# Mutating a minibinder against an FMN-dependent NADH:quinone oxidoreductase

The starting design was a 63-residue helical minibinder set against an FMN-dependent NADH:quinone oxidoreductase from Alphaproteobacteria. All structures and outcomes here are a structural model's predictions, plausible but never measured.

Target sequence: MKLLHINASIMGDKSVTRQLSQDIVDHYINENPSAQVITYDLDKNPIPFLSSASFTDKTEQAIAEKTLNDFLESDIIVIGTPMYNFGIPAQLKAWVDRISVAGTTFKYTENGPQGLITDKKIVIASSRGSAYGPETAHLDHQEKHLQSVFGLFGLTGDAVQIIRAEGVNLAPDAAEKEIAKARTKIPALA

Starting binder: GLTAEELRRALRKLQAFLEEKGVLEPFRDAFARLESFSKKEQYELWDAVHKKFGVNLPPADMN

Modelled complex:
């Protein structure tokens, strides 16, 4: 079993999603102690942004190829991501652009895009400082963006699972309470 | 979905970009035959180019 563990928060040890994503990884390791884990810290080791250099720079292309192959070879992908400015962190978007490859993770056809990925699980540990209820749901582009990306690859329904800590900045002890609540959902992960 | 004509225009923009960057050569023969390609073959060329470089630029967004 291969696990890919991705953290996008800039907050280091204070990050809600770095803690939750590690708890999720530990859950899967406990179930399969021989699991191999590849870890990406996107704050310390960012992936180059997609640019015109992506077509010419061989060093960047080698990084992109390794990034894609680590995704393709992994059975479970655990992503720790806060919400920054209503969406995913820029460094996580850079990773998304390197695994979204026409002809590899999906393909274009006369009948629209067709996903090419099977037999993977995506588990997202997400956080947001505020709460996004019905009146503000239209502002939340974090989880929906990732769900659309993995859906493009053919990963839908229970293939994409979310462990969410919401409202973590609404009170002095909110982060602790929301982490504890989110953690109770980890044993039920498929 | 794009019409065949719209997709061909996107492919010609992609061709011009690849030529400007000096990376067209692996695809030059395919682009030379582009006018004879079916819509399916046009999408296959699109995917082949993007697979070569490990990217995704949706054809509708070639501007």
């Amino acid at each position: 079993m291969k696990l890919l563990h991705i953290n996008a928060s800039i907050m280091g040890d204070k990050s809600v999603t770095r803690q939750l994503s590690q708890d999720i990884v530990d859950h899967y390791i406990n179930e399969n102690p021989s699991a191999q884990v590849i870890t990406y810290d996107l704050d310390k080791n960012p992936i180059p942004f997609l640019s015109s250099a992506s077509f010419t720079d061989k060093t960047e292309q080698a990084i992109a190829e390794k990034t894609l192959n680590d995704f393709l070879e992994s059975d479970i992908i655990v992503i720790g991501t806060p919400m920054y400015n209503f969406g995913i962190p820029a460094q996580l978007k850079a990773w998304v652009d390197r695994i979204s490859v026409a002809g590899t993770t999906f393909k274009y056809t006369e009948n629209g895009p067709q996903g090419l990925i099977t037999d993977k699980k995506i588990v997202i540990a997400s956080s947001r400082g505020s709460a996004y209820g019905p009146e503000t749901a239209h502002l939340d582009h974090q989880e929906k963006h990732l769900q659309s990306v993995f859906g493009l690859f053919g990963l839908t329904g229970d293939a994409v699972q979310i462990i969410r800590a919401e409202g973590v900045n609404l009170a002095p002890d909110a982060a602790e309470k929301e982490i504890a609540k989110a953690r109770t959902k980890i044993p039920a992960l498929a | 979905g794009l019409t065949a004509e719209e997709l061909r225009r996107a492919l010609r923009k992609l061709q011009a970009f690849l030529e400007e960057k000096g990376v067209l050569e692996p695809f030059r023969d395919a682009f030379a035959r582009l006018e004879s390609f079916s819509k399916k073959e046009q999408y296959e060329l699109w995917d082949a180019v993007h697979k070569k470089f490990g990217v995704n630029l949706p054809p509708a967004d070639m501007n």

The binder's first helix leaned on the target's helical stretch around F55. Its third helix and the following loop lay along target residues S100 to E110, forming backbone hydrogen bonds and gathering around Y108. Each variant was compared with the working design, the best up to that point.

## L18G, K51R and G54N

With L18G, K51R and G54N, predicted affinity fell sharply, and the variant was dropped. Binder L18 had rested on target F55, K51 had met target A102 and G103, and G54 had only grazed the target. The model could not place the variant reliably, so its contacts were unknown and no single mutation could be blamed.

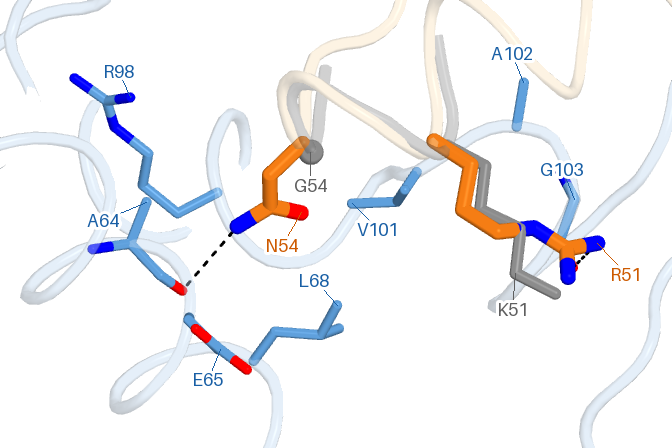
K51R and G54N near target E65, V101 and A102, with old side chains gray, new ones orange and target residues blue. Throughout, dashed lines are the polar contacts of just the one model drawn; the text follows the consensus of the predictions, so the two can differ.

## F53Y

With F53Y, the modelled complex seemed about as tightly bound, and the working design stayed unchanged. Either ring lay against target F55, so the added hydroxyl apparently mattered little.

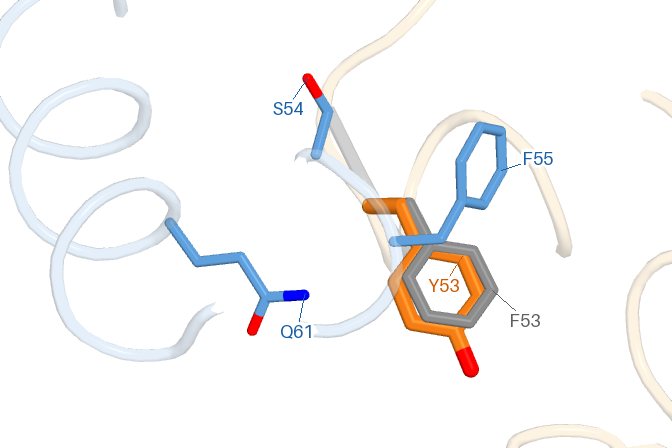
F53Y beside target S54, F55 and Q61.

## F37M and G54R

What F37M and G54R produced was tighter predicted binding, and both were carried forward. Binder position 37 had no consistent target contact before or after. Where glycine had offered no side chain, R54 reached target A64, E65, L68 and V101 and formed a salt bridge with E65. Arginine suits such a patch, with its hydrocarbon stem and charged tip. It was the likelier contributor, although neither mutation was tested alone.

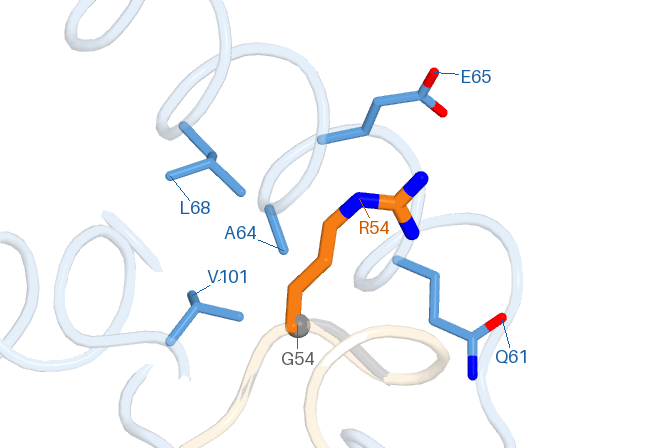
G54R with target A64, E65, L68 and V101.

## H50Y, N56F and P58R

Under H50Y, N56F and P58R, predicted binding was severely impaired, and none was kept. Binder H50 had touched target A102, and P58 had brushed Y108. Binder N56 had nestled against target F106 and Y108, hydrogen-bonding to the latter through a polar group that a phenyl ring lacks. No trustworthy pose emerged to show what happened.

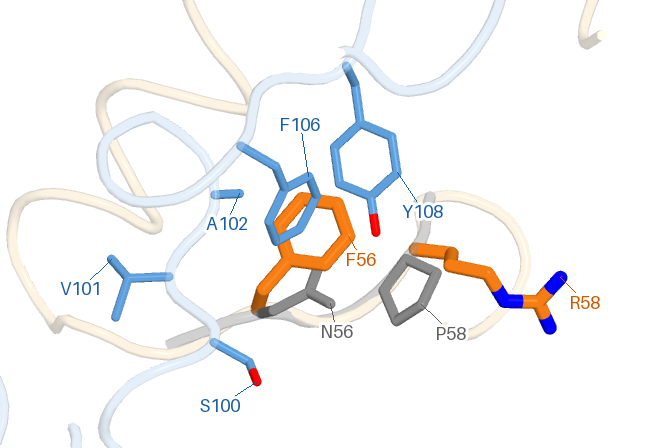
N56F and P58R, laid onto the earlier design's pose, near target A102, F106 and Y108.

## D47N

If D47N was made, the binder was expected to bind better, and this variant became the working design. Asparagine kept the hydrogen bond to the backbone of target Y108 and the contacts with G103 and K107, while packing on A102 and Y108 faded. The contacts thus did not explain the gain. Possibly a neutral amide was cheaper to bury against target backbone than a charged carboxylate.

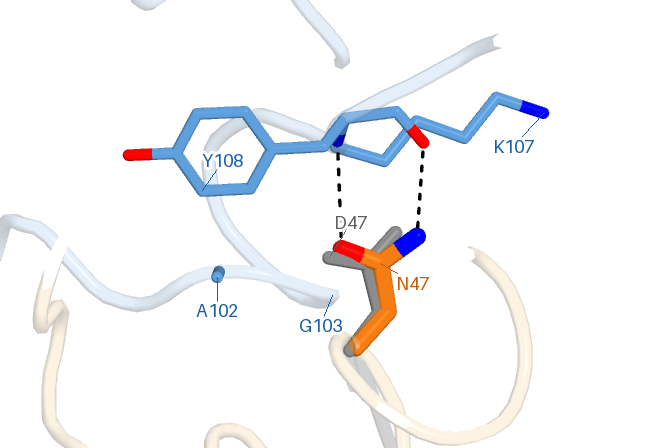
D47N with target A102, G103, K107 and Y108.

## Y43W, R54I and N56Y

The predicted affinity conferred by Y43W, R54I and N56Y trailed far behind that of the working design, which was retained. Binder Y43 had covered target Y108 to E110, R54 had paired with target E65, and N56 had bonded to target Y108. Bulkier rings might have crowded the interface, and isoleucine cannot form a salt bridge, but without a dependable pose the cause stayed open.

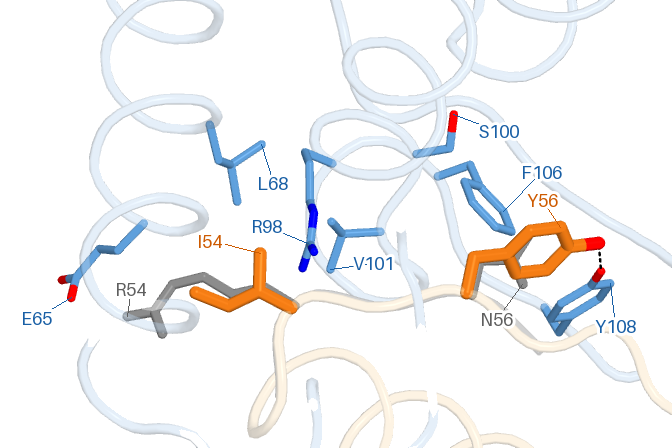
R54I and N56Y near target E65, V101, F106 and Y108.

## K51E and N56F

With K51E and N56F, computed affinity dropped steeply, and the pair was discarded. Binder E51 kept the lysine's contacts and added a hydrogen bond to target T104. Binder F56 lay against target L50, D97, S100 and F106, bonding to Y108 only through its backbone. Elsewhere, binder P58 settled on target Y108, but binder K39, H50 and R54 lost their packing on target E110, A102 and E65, respectively. The ring may have levered the binder out of position, though the charge reversal could also have contributed.

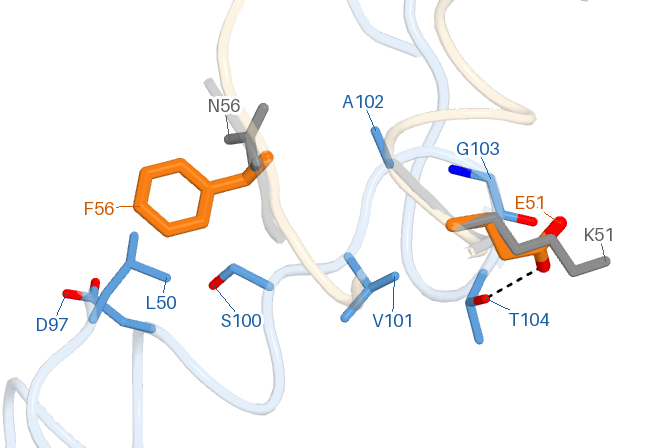
N56F and K51E among target L50, D97, S100, A102 and T104.

## Q15E

With Q15E, the predicted complex seemed just about as tight, and the mutation was not adopted. Neither residue made lasting contact with the target, which probably explained why the new charge had so little effect.

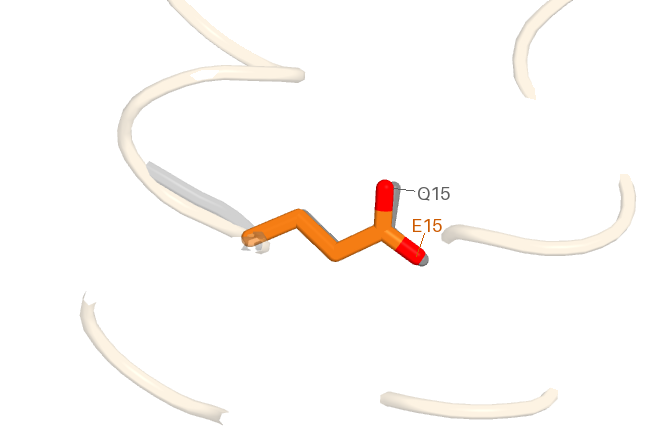
Q15E, with no target residue near enough to draw.

## V55N and P59I

What V55N and P59I produced was much weaker modelled binding, so both were set aside. Binder N55 still touched target L50 and F55 and kept the backbone bond to A102. Binder I59, like the proline, met target Y108, while binder R54 lost target V101. A polar amide may have suited valine's hydrophobic niche poorly, or removing proline may have loosened the loop.

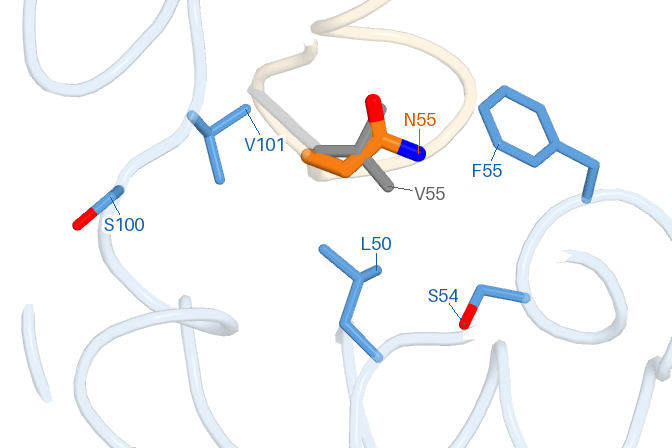
V55N beside target L50, F55 and V101.

## V23A

Under V23A, predicted binding was essentially preserved, and the working design kept its valine. That side chain had only skimmed target F55 and T56, and alanine still skimmed F55, so there was presumably little to lose.

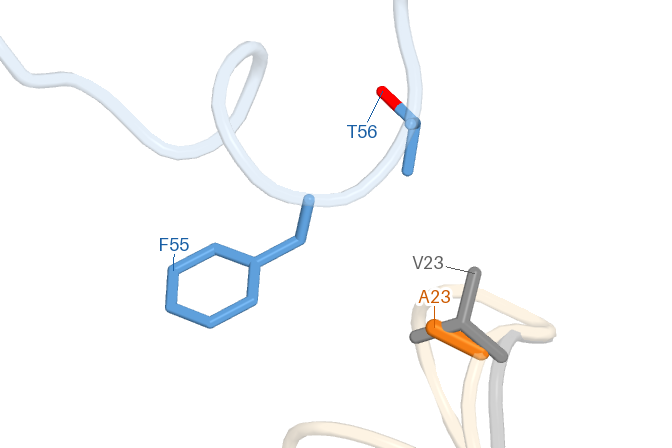
V23A near target F55 and T56.

## R54Q

If R54Q was made, the binder was expected to bind about equally well, and arginine stayed. Glutamine gave up the salt bridge and the contacts with target L68 and V101, but still lay on A64 and E65 and hydrogen-bonded to the backbone of Q61. A long polar side chain apparently served here even without a charge.

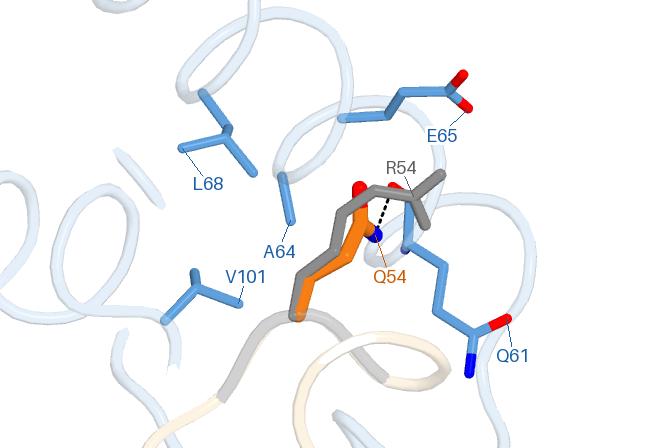
R54Q with target Q61, A64, E65, L68 and V101.

## K51G

The computed affinity conferred by K51G fell far short of the working design's, and lysine remained. The backbone hydrogen bond to target A102 survived, but packing on G103 vanished. Beyond that lost contact, glycine's flexibility may have unsettled the end of the third helix, which presented the backbone to the target.

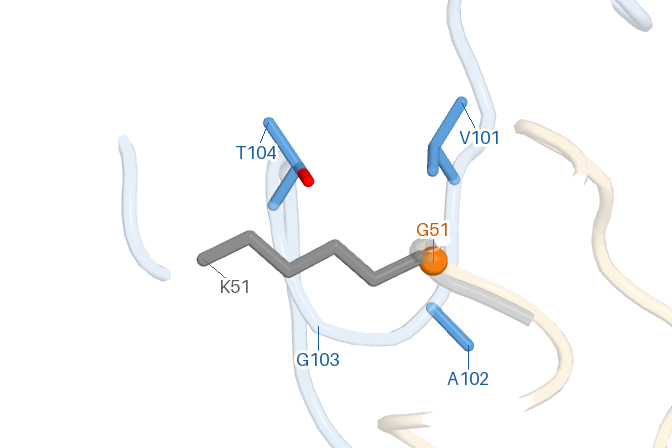
K51G beside target A102, G103 and T104.

## H50N, P58D and D61A

With H50N, P58D and D61A, predicted affinity rose, and all three entered the working design. Binder N50 touched target A102 as histidine had, position 58 still only brushed target Y108, and position 61 remained without steady contact. The contacts offered no explanation, and no one mutation could be credited.

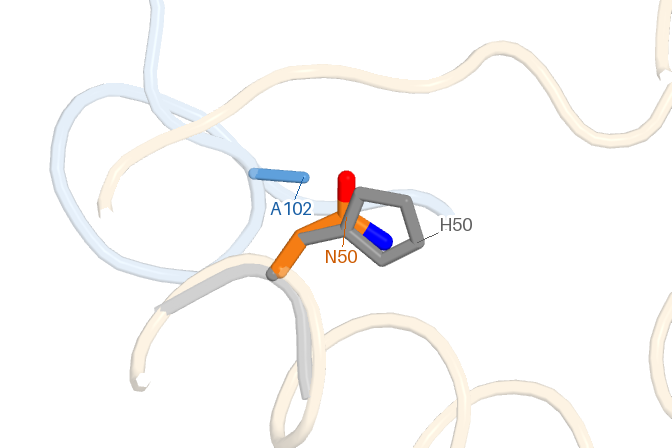
H50N next to target A102.

## F17Y

With F17Y, the modelled complex seemed no tighter or looser, and the mutation was left out. Tyrosine rested on target F55 as phenylalanine had, suggesting that either ring would do. Binder K21 gained contact with target T56, while binder V55 lost target L50.

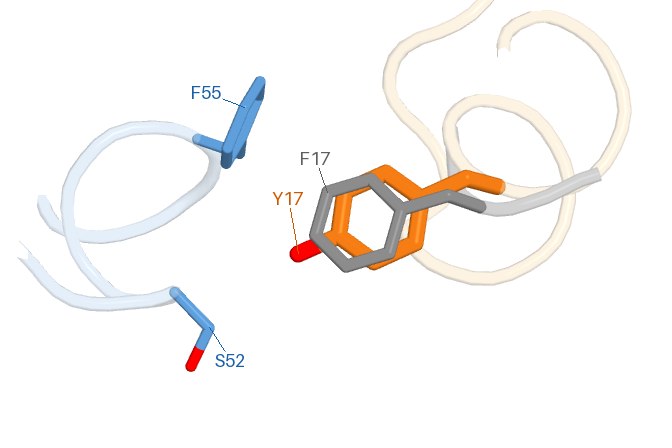
F17Y with target S52 and F55.

## Y43L, F53R and D58A

What Y43L, F53R and D58A produced was far weaker predicted binding, and the variant was rejected. Binder L43 kept target T109 and E110 but no longer reached Y108. Binder R53 lay on target F55 and bonded to its backbone, while position 58 stayed marginal. Binder K21 gained target F55 and binder N56 a backbone bond to target S100, but binder L18 left target F55 and binder R54 left target A64 and V101. Losing rings beside the target's aromatic residues was a plausible cause, though not an isolated one.

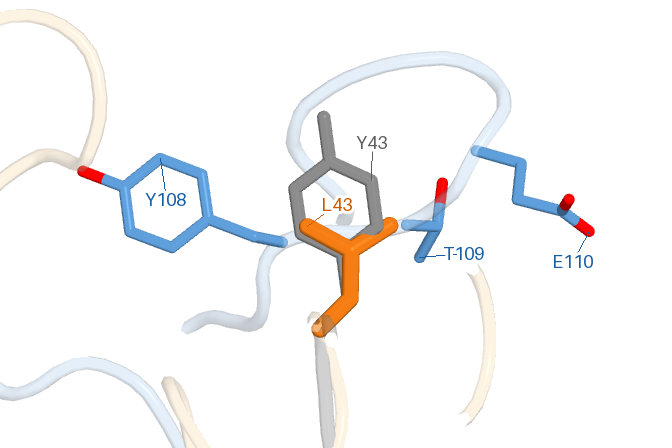
Y43L with target Y108, T109 and E110.

## K40E and N50F

Under K40E and N50F, predicted binding was impaired, and neither was kept. Binder K40 had just reached target E110, so glutamate brought like charges together. Binder F50 lay on target F55, whereas asparagine had met A102. Binder L18 also lost target F55, and binder R54 lost target A64. Repulsion, crowding by the ring, or both could have been responsible.

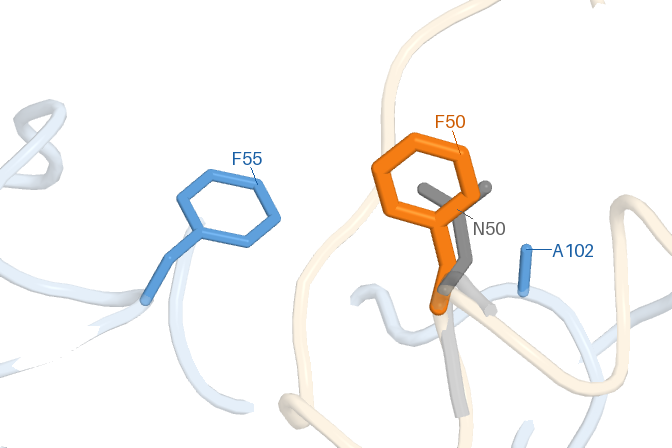
N50F near target F55 and A102.

## The final design

The best design overall carried F37M, D47N, H50N, G54R, P58D and D61A. It was predicted to bind far better than the start, with a confidently modelled interface.

Final binder: GLTAEELRRALRKLQAFLEEKGVLEPFRDAFARLESMSKKEQYELWNAVNKKFRVNLDPAAMN

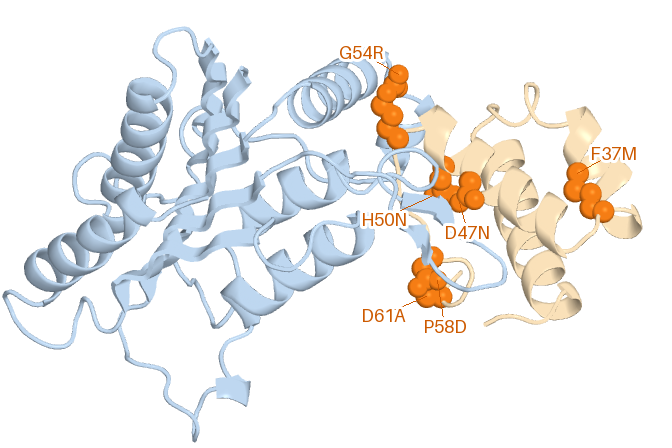
The final complex, with the target pale blue, the binder pale orange and side chains that differ from the start as orange spheres.

## What this target wants

The predictions favor hydrophobic cover for target F55, supplied by binder F17, L18, F53 and V55, with tyrosine tolerated at 17 or 53. They also favor surrounding target Y108 with binder Y43, W46 and P59, and hydrogen-bonding to it through the small neutral amides N47 and N56.

Binder K51 and V55 held target A102 through their backbones, and position 51 appeared to need a side chain as well. Position 54 suited a long polar residue, arginine or glutamine, reaching toward target A64 and E65. The best design had a compact asparagine at 50.

The clearest thing to avoid is glycine at binder position 51. Less certainly, because they came with other mutations, the predictions disfavor large rings at 50 and 56, a polar residue at 55, loss of the rings at 43 and 53, and negative charge facing target E110.